# Nanobody recognition of a MarR family regulator

The target is a MarR family DNA-binding transcriptional regulator from Paenibacillus.

Target sequence: MDHIHDYANRIGMAMWKTHRRMSAEMAEYKEHGLTGPQFFMLNMISFEGPTKVARLAERMEVKPSATTVMLDRLEQSGFIVREMDKNDRRAVIVSLTPKGKDVLKQVKKESNEILSRFLSVLSDDELETFTHLYEKLIPEEAKE

Starting nanobody, numbered sequentially along its chain: EVQLVESGGGLVQAGGSLRLSCVASGITLSTFEVAWYRQPPGNERDWVATIFIGFIFYADSVKGRFTVSRDNAKNTLYLQMNSLEPEDTATYYCWDGKFFIWGQGTLVTVSS

The structures and binding effects described here, however plausible, are predictions rather than measurements.

## Gly26Glu/Phe52Leu

With Gly26Glu/Phe52Leu, predicted binding deteriorates relative to the starting design. Originally, Gly26 in CDR1 forms a backbone hydrogen bond with target Lys63, and Phe52 in CDR2 rests against target Met15 and Trp16. The mutant cannot be placed reliably on the target, so contacts offer no explanation. Both mutations are discarded.

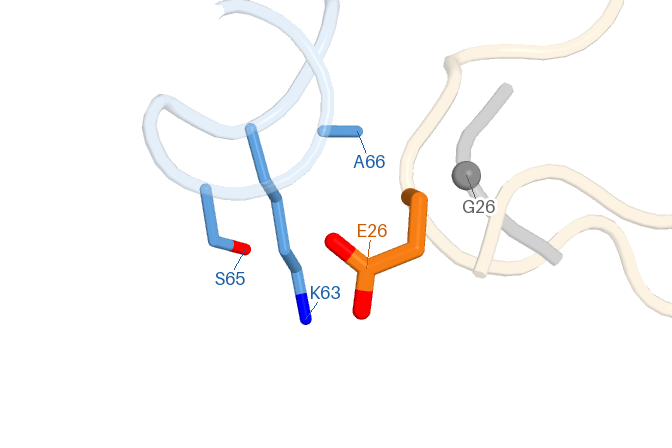
Gly26Glu near target Lys63 and Ala66, with the old side chain in gray, the new in orange and target residues in blue. In every panel, a dashed line is a polar contact in that particular model; some don't hold up in repeat predictions, and the text doesn't count them.

## Ile27Phe/Phe99Met

The design containing Ile27Phe/Phe99Met is predicted to bind more tightly. In CDR1, Ile27 only grazes the target, whereas Phe27 packs against target Val62, and neighboring Thr28 gains packing and a backbone hydrogen bond with target Glu61. In CDR3, Met99 retains contact with target Pro37, Phe40 and Val62 while exchanging Met60 for Met70. Either mutation could supply a better hydrophobic fit, and both enter the best design so far.

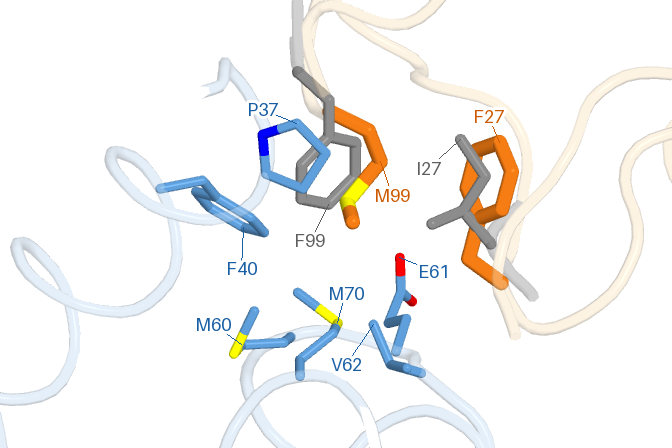
Ile27Phe and Phe99Met among target Pro37, Phe40, Val62 and Met70.

## Phe57Tyr/Lys98Leu

For Phe57Tyr/Lys98Leu, the computed verdict is a loss. Tyr57 in CDR2 keeps its packing against target Met13 and Trp16 and adds hydrogen bonds to the backbone of target Gly12 and Met13. Leu98 in CDR3 still meets target Phe40 but forfeits lysine's salt bridge to target Glu61 and hydrogen bond to the target Met60 backbone. Those missing bonds are the likelier cause, and the pair is dropped.

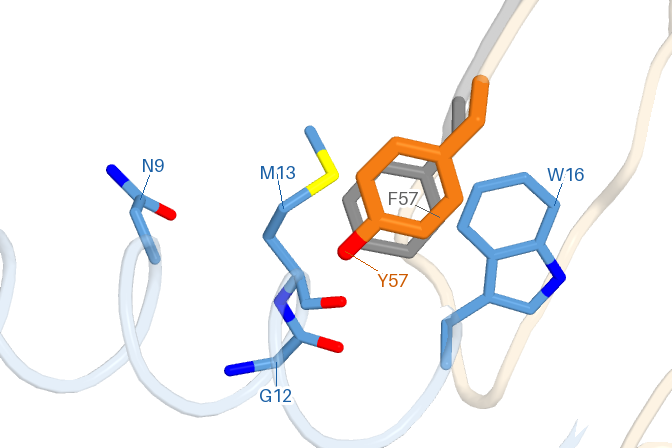
Phe57Tyr beside target Gly12, Met13 and Trp16.

## Phe55Leu

With Phe55Leu, predicted binding is essentially unchanged. The CDR2 ring lies against target Ala8 and Gly12, which leucine hardly reaches. Although binder Glu33 picks up packing with target Trp16, the simplest reading is that the ring contributes little. Phe55 stays.

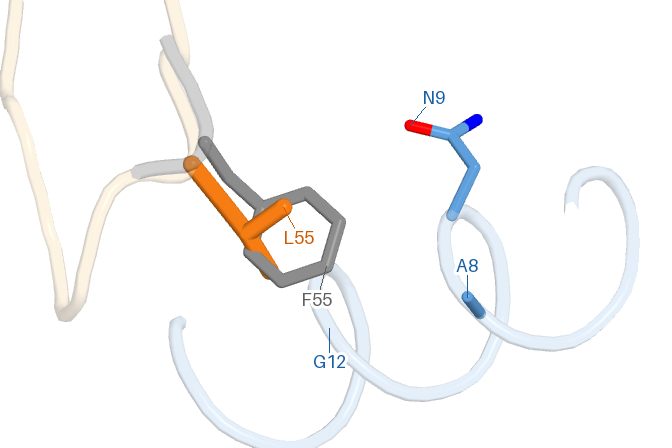
Phe55Leu beside target Ala8, Asn9 and Gly12.

## Phe27Asn/Phe57His

The design containing Phe27Asn/Phe57His is expected to bind more loosely. Asn27 only brushes target Val62, and binder Thr28 stops packing against target Glu61. His57 still contacts target Met13 and Trp16, and binder Ile53 gains target Met15. Both replacements are smaller and more polar, which may suit these greasy surfaces poorly. Neither is kept.

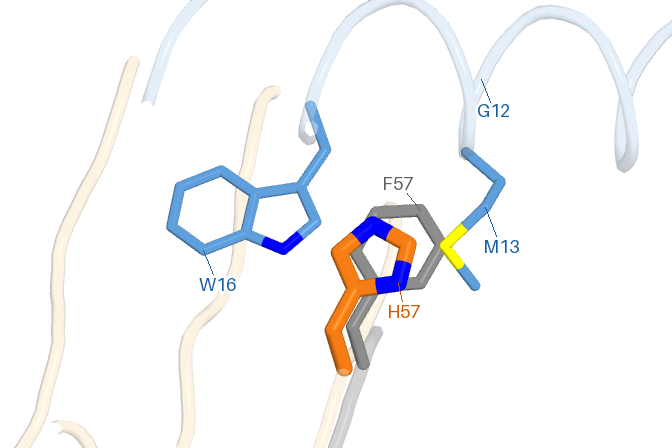
Phe57His beside target Met13 and Trp16.

## Thr28Leu/Phe57Tyr

For Thr28Leu/Phe57Tyr, the computed verdict is neutral. Leu28 preserves both the packing and the backbone hydrogen bond with target Glu61. Tyr57 again bonds to the backbone of target Gly12 and Met13, perhaps only repaying the cost of removing water from its hydroxyl. Its apparent tolerance here points to Lys98Leu as the earlier liability. The pair is not adopted.

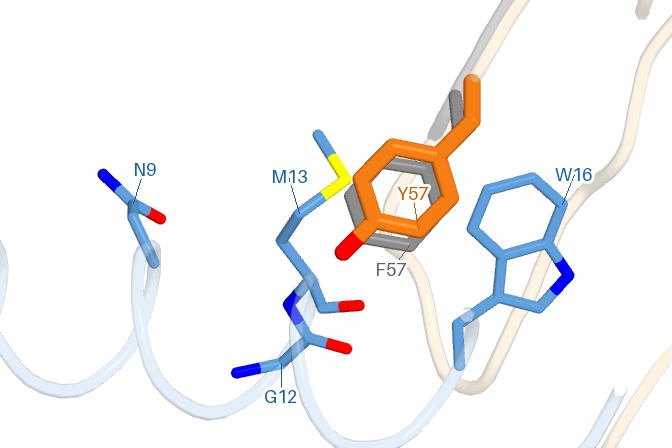
Phe57Tyr near target Asn9, Gly12, Met13 and Trp16.

## Met99Tyr/Phe100Met

With Met99Tyr/Phe100Met in CDR3, predicted binding holds steady. Tyr99 keeps target Phe40, gives up target Pro37, Val62 and Met70, and hydrogen-bonds to the target Met60 backbone. Met100 covers target Gly36 as phenylalanine does. The new bond may offset the lost packing, and the best design so far stands.

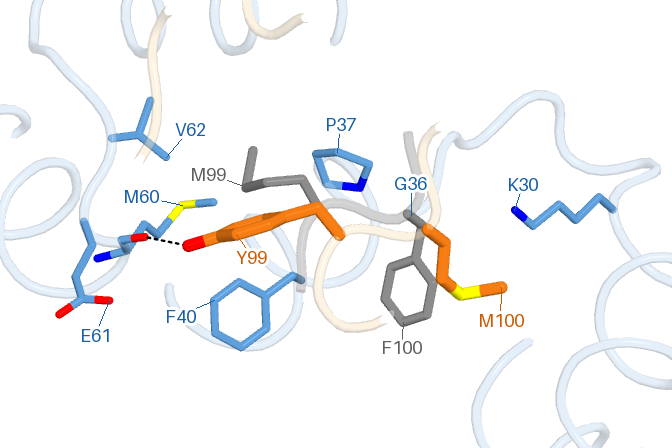
Met99Tyr and Phe100Met around target Gly36, Phe40 and Met60.

## Phe55Tyr/Met99Tyr

The design containing Phe55Tyr/Met99Tyr is predicted to bind less tightly. Tyr55 trades packing against target Ala8 and Gly12 for hydrogen bonds to the Ala8 backbone and Asn9. Tyr99 again bonds to target Met60 and leaves Val62 and Met70. Binder Thr28 and Phe100 lose packing against target Glu61 and Gly36, respectively. The added bonds apparently fail to compensate, and both mutations are discarded.

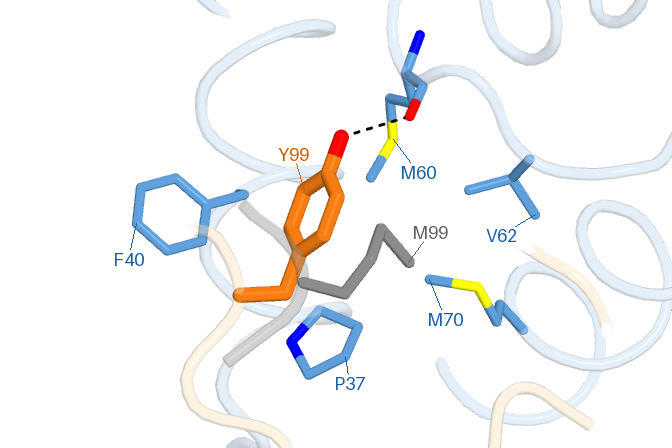
Met99Tyr among target Pro37, Phe40 and Met60.

## Glu33Tyr

For Glu33Tyr, the computed verdict is little change. Glu33 in CDR1 hydrogen-bonds to target Trp16 and His19. Tyrosine keeps the Trp16 bond and packs against both rings, but binder Phe32 loses contact with His19. These changes may cancel, and the mutation is not adopted.

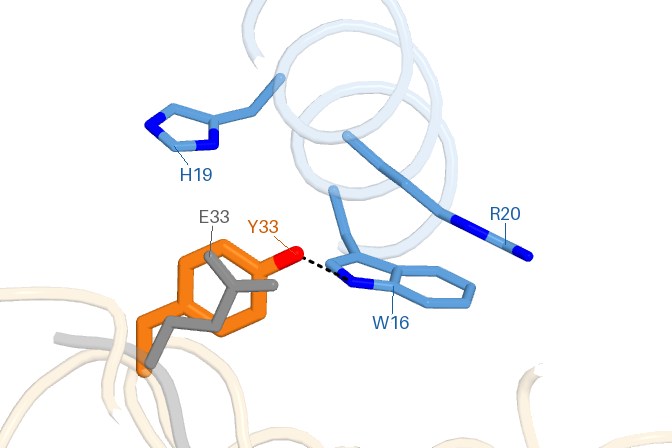
Glu33Tyr beside target Trp16, His19 and Arg20.

## Glu33Thr

With Glu33Thr, predicted binding improves. Threonine gives up both hydrogen bonds and scarcely reaches target Trp16 or His19, while binder Trp95 now packs against Trp16. A small residue may leave room for this aromatic contact that glutamate and tyrosine do not. Charge removal alone seems insufficient, since tyrosine brings no gain. Thr33 is carried forward.

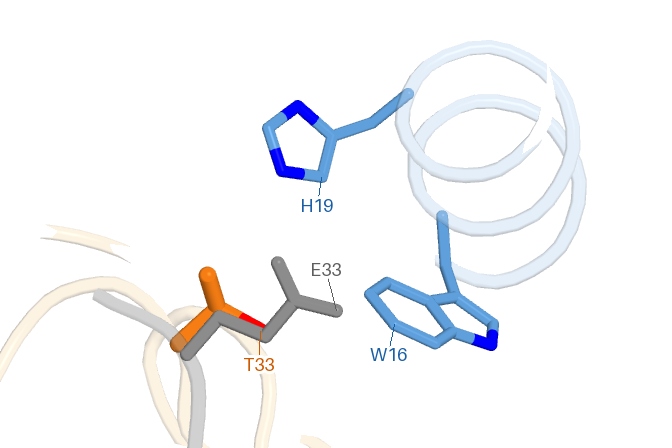
Glu33Thr beside target Trp16 and His19.

## Phe27Val/Phe57Trp

The design containing Phe27Val/Phe57Trp is expected to bind far more loosely. Val27 still meets target Val62, and Trp57 still meets target Gly12, Met13 and Trp16. However, binder Thr28 loses its packing against target Glu61, and binder Phe32 and Phe52 cede target His19 to binder Trp95. The altered side-chain sizes may disturb how the loops sit. Neither mutation is kept.

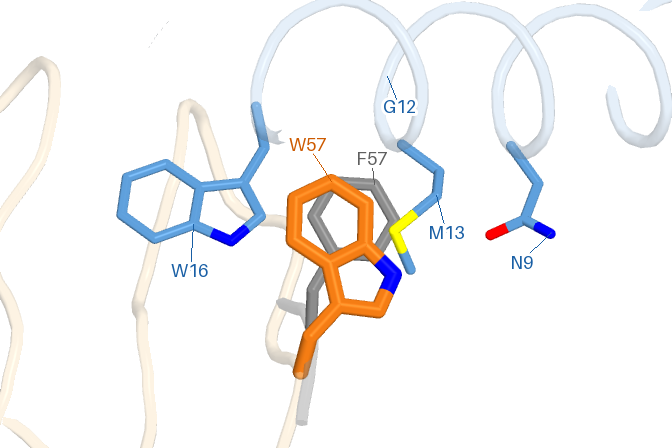
Phe57Trp against target Gly12, Met13 and Trp16.

## Phe57Thr/Lys98Arg

For Phe57Thr/Lys98Arg, the computed verdict is a large loss. Thr57 retains target Met13 but loses Gly12 and Trp16. Arg98 preserves lysine's bonds to target Met60 and Glu61 but no longer packs against target Phe40. Binder Phe32 and Phe52 also leave target His19. Reduced packing at either site could be responsible, and the pair is dropped.

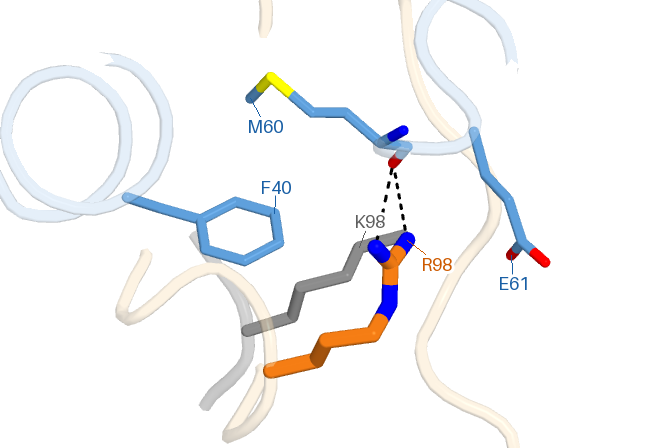
Lys98Arg near target Phe40, Met60 and Glu61.

## Phe32Ile/Met99Phe

With Phe32Ile/Met99Phe, predicted binding stays about the same. Ile32 in CDR1 loses target His19 and finds no lasting partner. Phe99 adds target Met60 to methionine's contacts, while binder Phe27 and Thr28 disengage from target Val62 and Glu61. The contacts do not readily explain why these losses cost so little. The pair is not adopted.

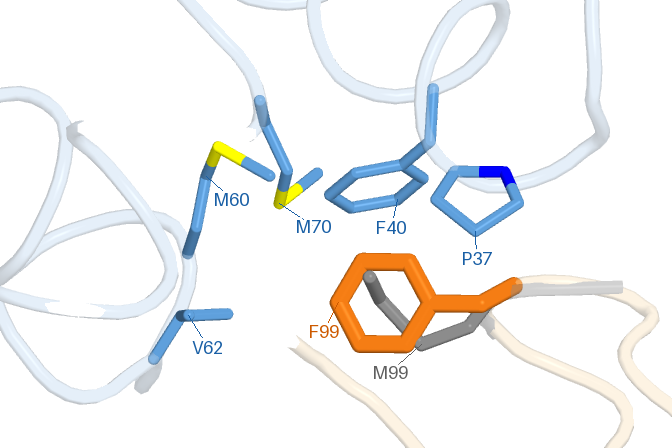
Met99Phe among target Pro37, Phe40, Met60 and Val62.

## Thr28Pro/Phe100Leu

The design containing Thr28Pro/Phe100Leu is predicted to bind more weakly. Proline, which has no backbone NH, still packs against target Glu61 but loses the hydrogen bond, and binder Phe27 leaves target Val62. Leu100 keeps target Gly36, and binder Trp95 gains target His19. Disrupted backbone pairing is a plausible cause, and both mutations are discarded.

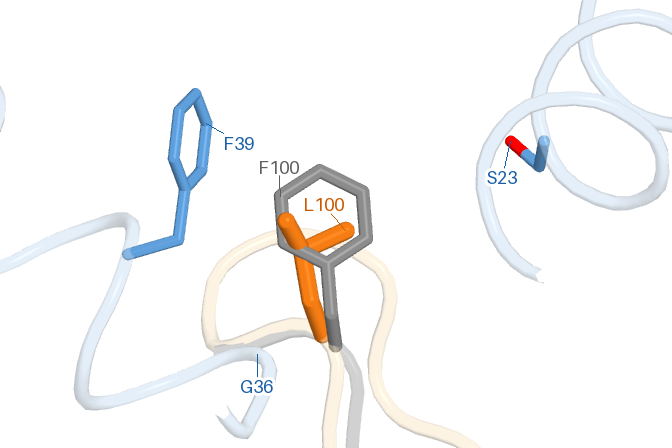
Phe100Leu near target Gly36 and Phe39.

## Lys98Ala

For Lys98Ala, the computed verdict is a large loss. Alanine removes the salt bridge to target Glu61, the hydrogen bond to the target Met60 backbone and nearly all contact with target Phe40. This single mutation isolates the value of lysine, whose hydrocarbon stem and charged tip appear to serve adjoining nonpolar and polar surfaces. Lys98 stays.

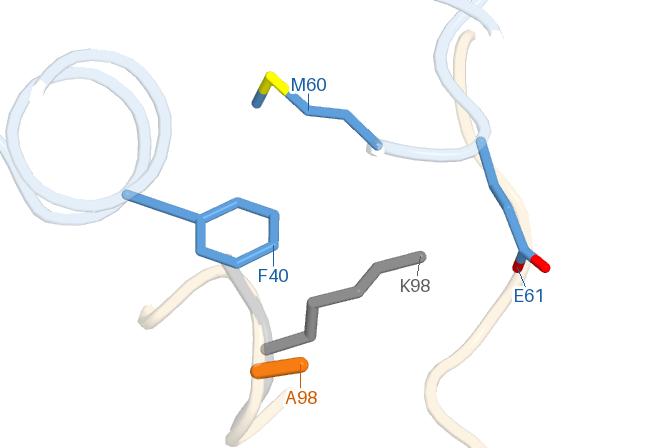
Lys98Ala near target Phe40, Met60 and Glu61.

## Gly26Thr/Phe32Thr

With Gly26Thr/Phe32Thr, predicted binding improves. Thr26 keeps the backbone hydrogen bond with target Lys63 and adds packing against target Ala66, while binder Ser25 also bonds to Lys63. Thr32 makes no persistent contact, but binder Trp95 gains target His19 and binder Ile53 gains target Met15. Either the firmer CDR1 attachment or the repacking could explain the gain. Both mutations are kept.

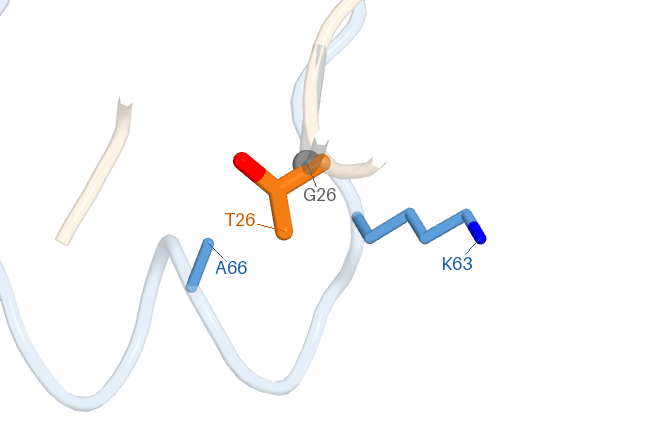
Gly26Thr beside target Lys63 and Ala66.

## The resulting design

The best design overall carries Gly26Thr/Ile27Phe/Phe32Thr/Glu33Thr/Phe99Met. It has a confidently modelled interface and is predicted to bind far better than the starting nanobody.

Final sequence: EVQLVESGGGLVQAGGSLRLSCVASTFTLSTTTVAWYRQPPGNERDWVATIFIGFIFYADSVKGRFTVSRDNAKNTLYLQMNSLEPEDTATYYCWDGKMFIWGQGTLVTVSS

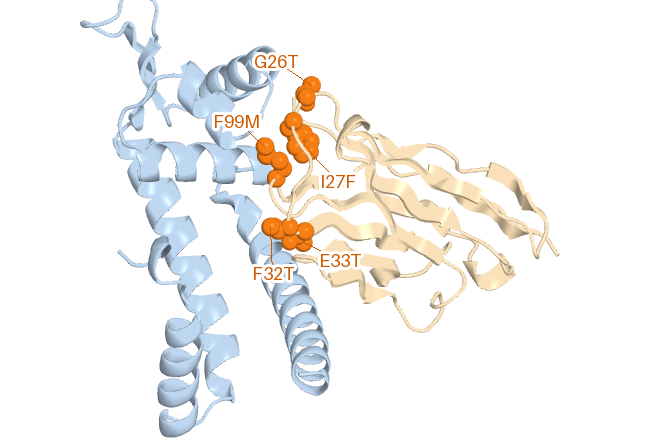
The final complex, with the target in pale blue, the binder in pale orange and side chains that differ from the start as orange spheres.

## What this target wants

On the helix bearing target Met13, Met15, Trp16 and His19, the predictions favor aromatic packing, supplied by binder Trp47, Phe52, Phe57 and Trp95, with a small residue at binder position 33. Position 57 appears to accept phenylalanine or tyrosine, whereas histidine, tryptophan and threonine occur only in paired mutants predicted to be weaker.

Around target Phe40, Met60 and Glu61, the predictions favor binder Lys98, with methionine or a similarly large hydrophobic residue at 99. Along the target loop from Glu61 to Lys63, they favor backbone hydrogen bonds from binder Thr26 and Thr28, with Phe27 against target Val62.

They argue against shortening Lys98 and, less directly, against proline at 28 or a small residue at 27. Extra hydrogen bonds from tyrosine bring no predicted gain in any design tried.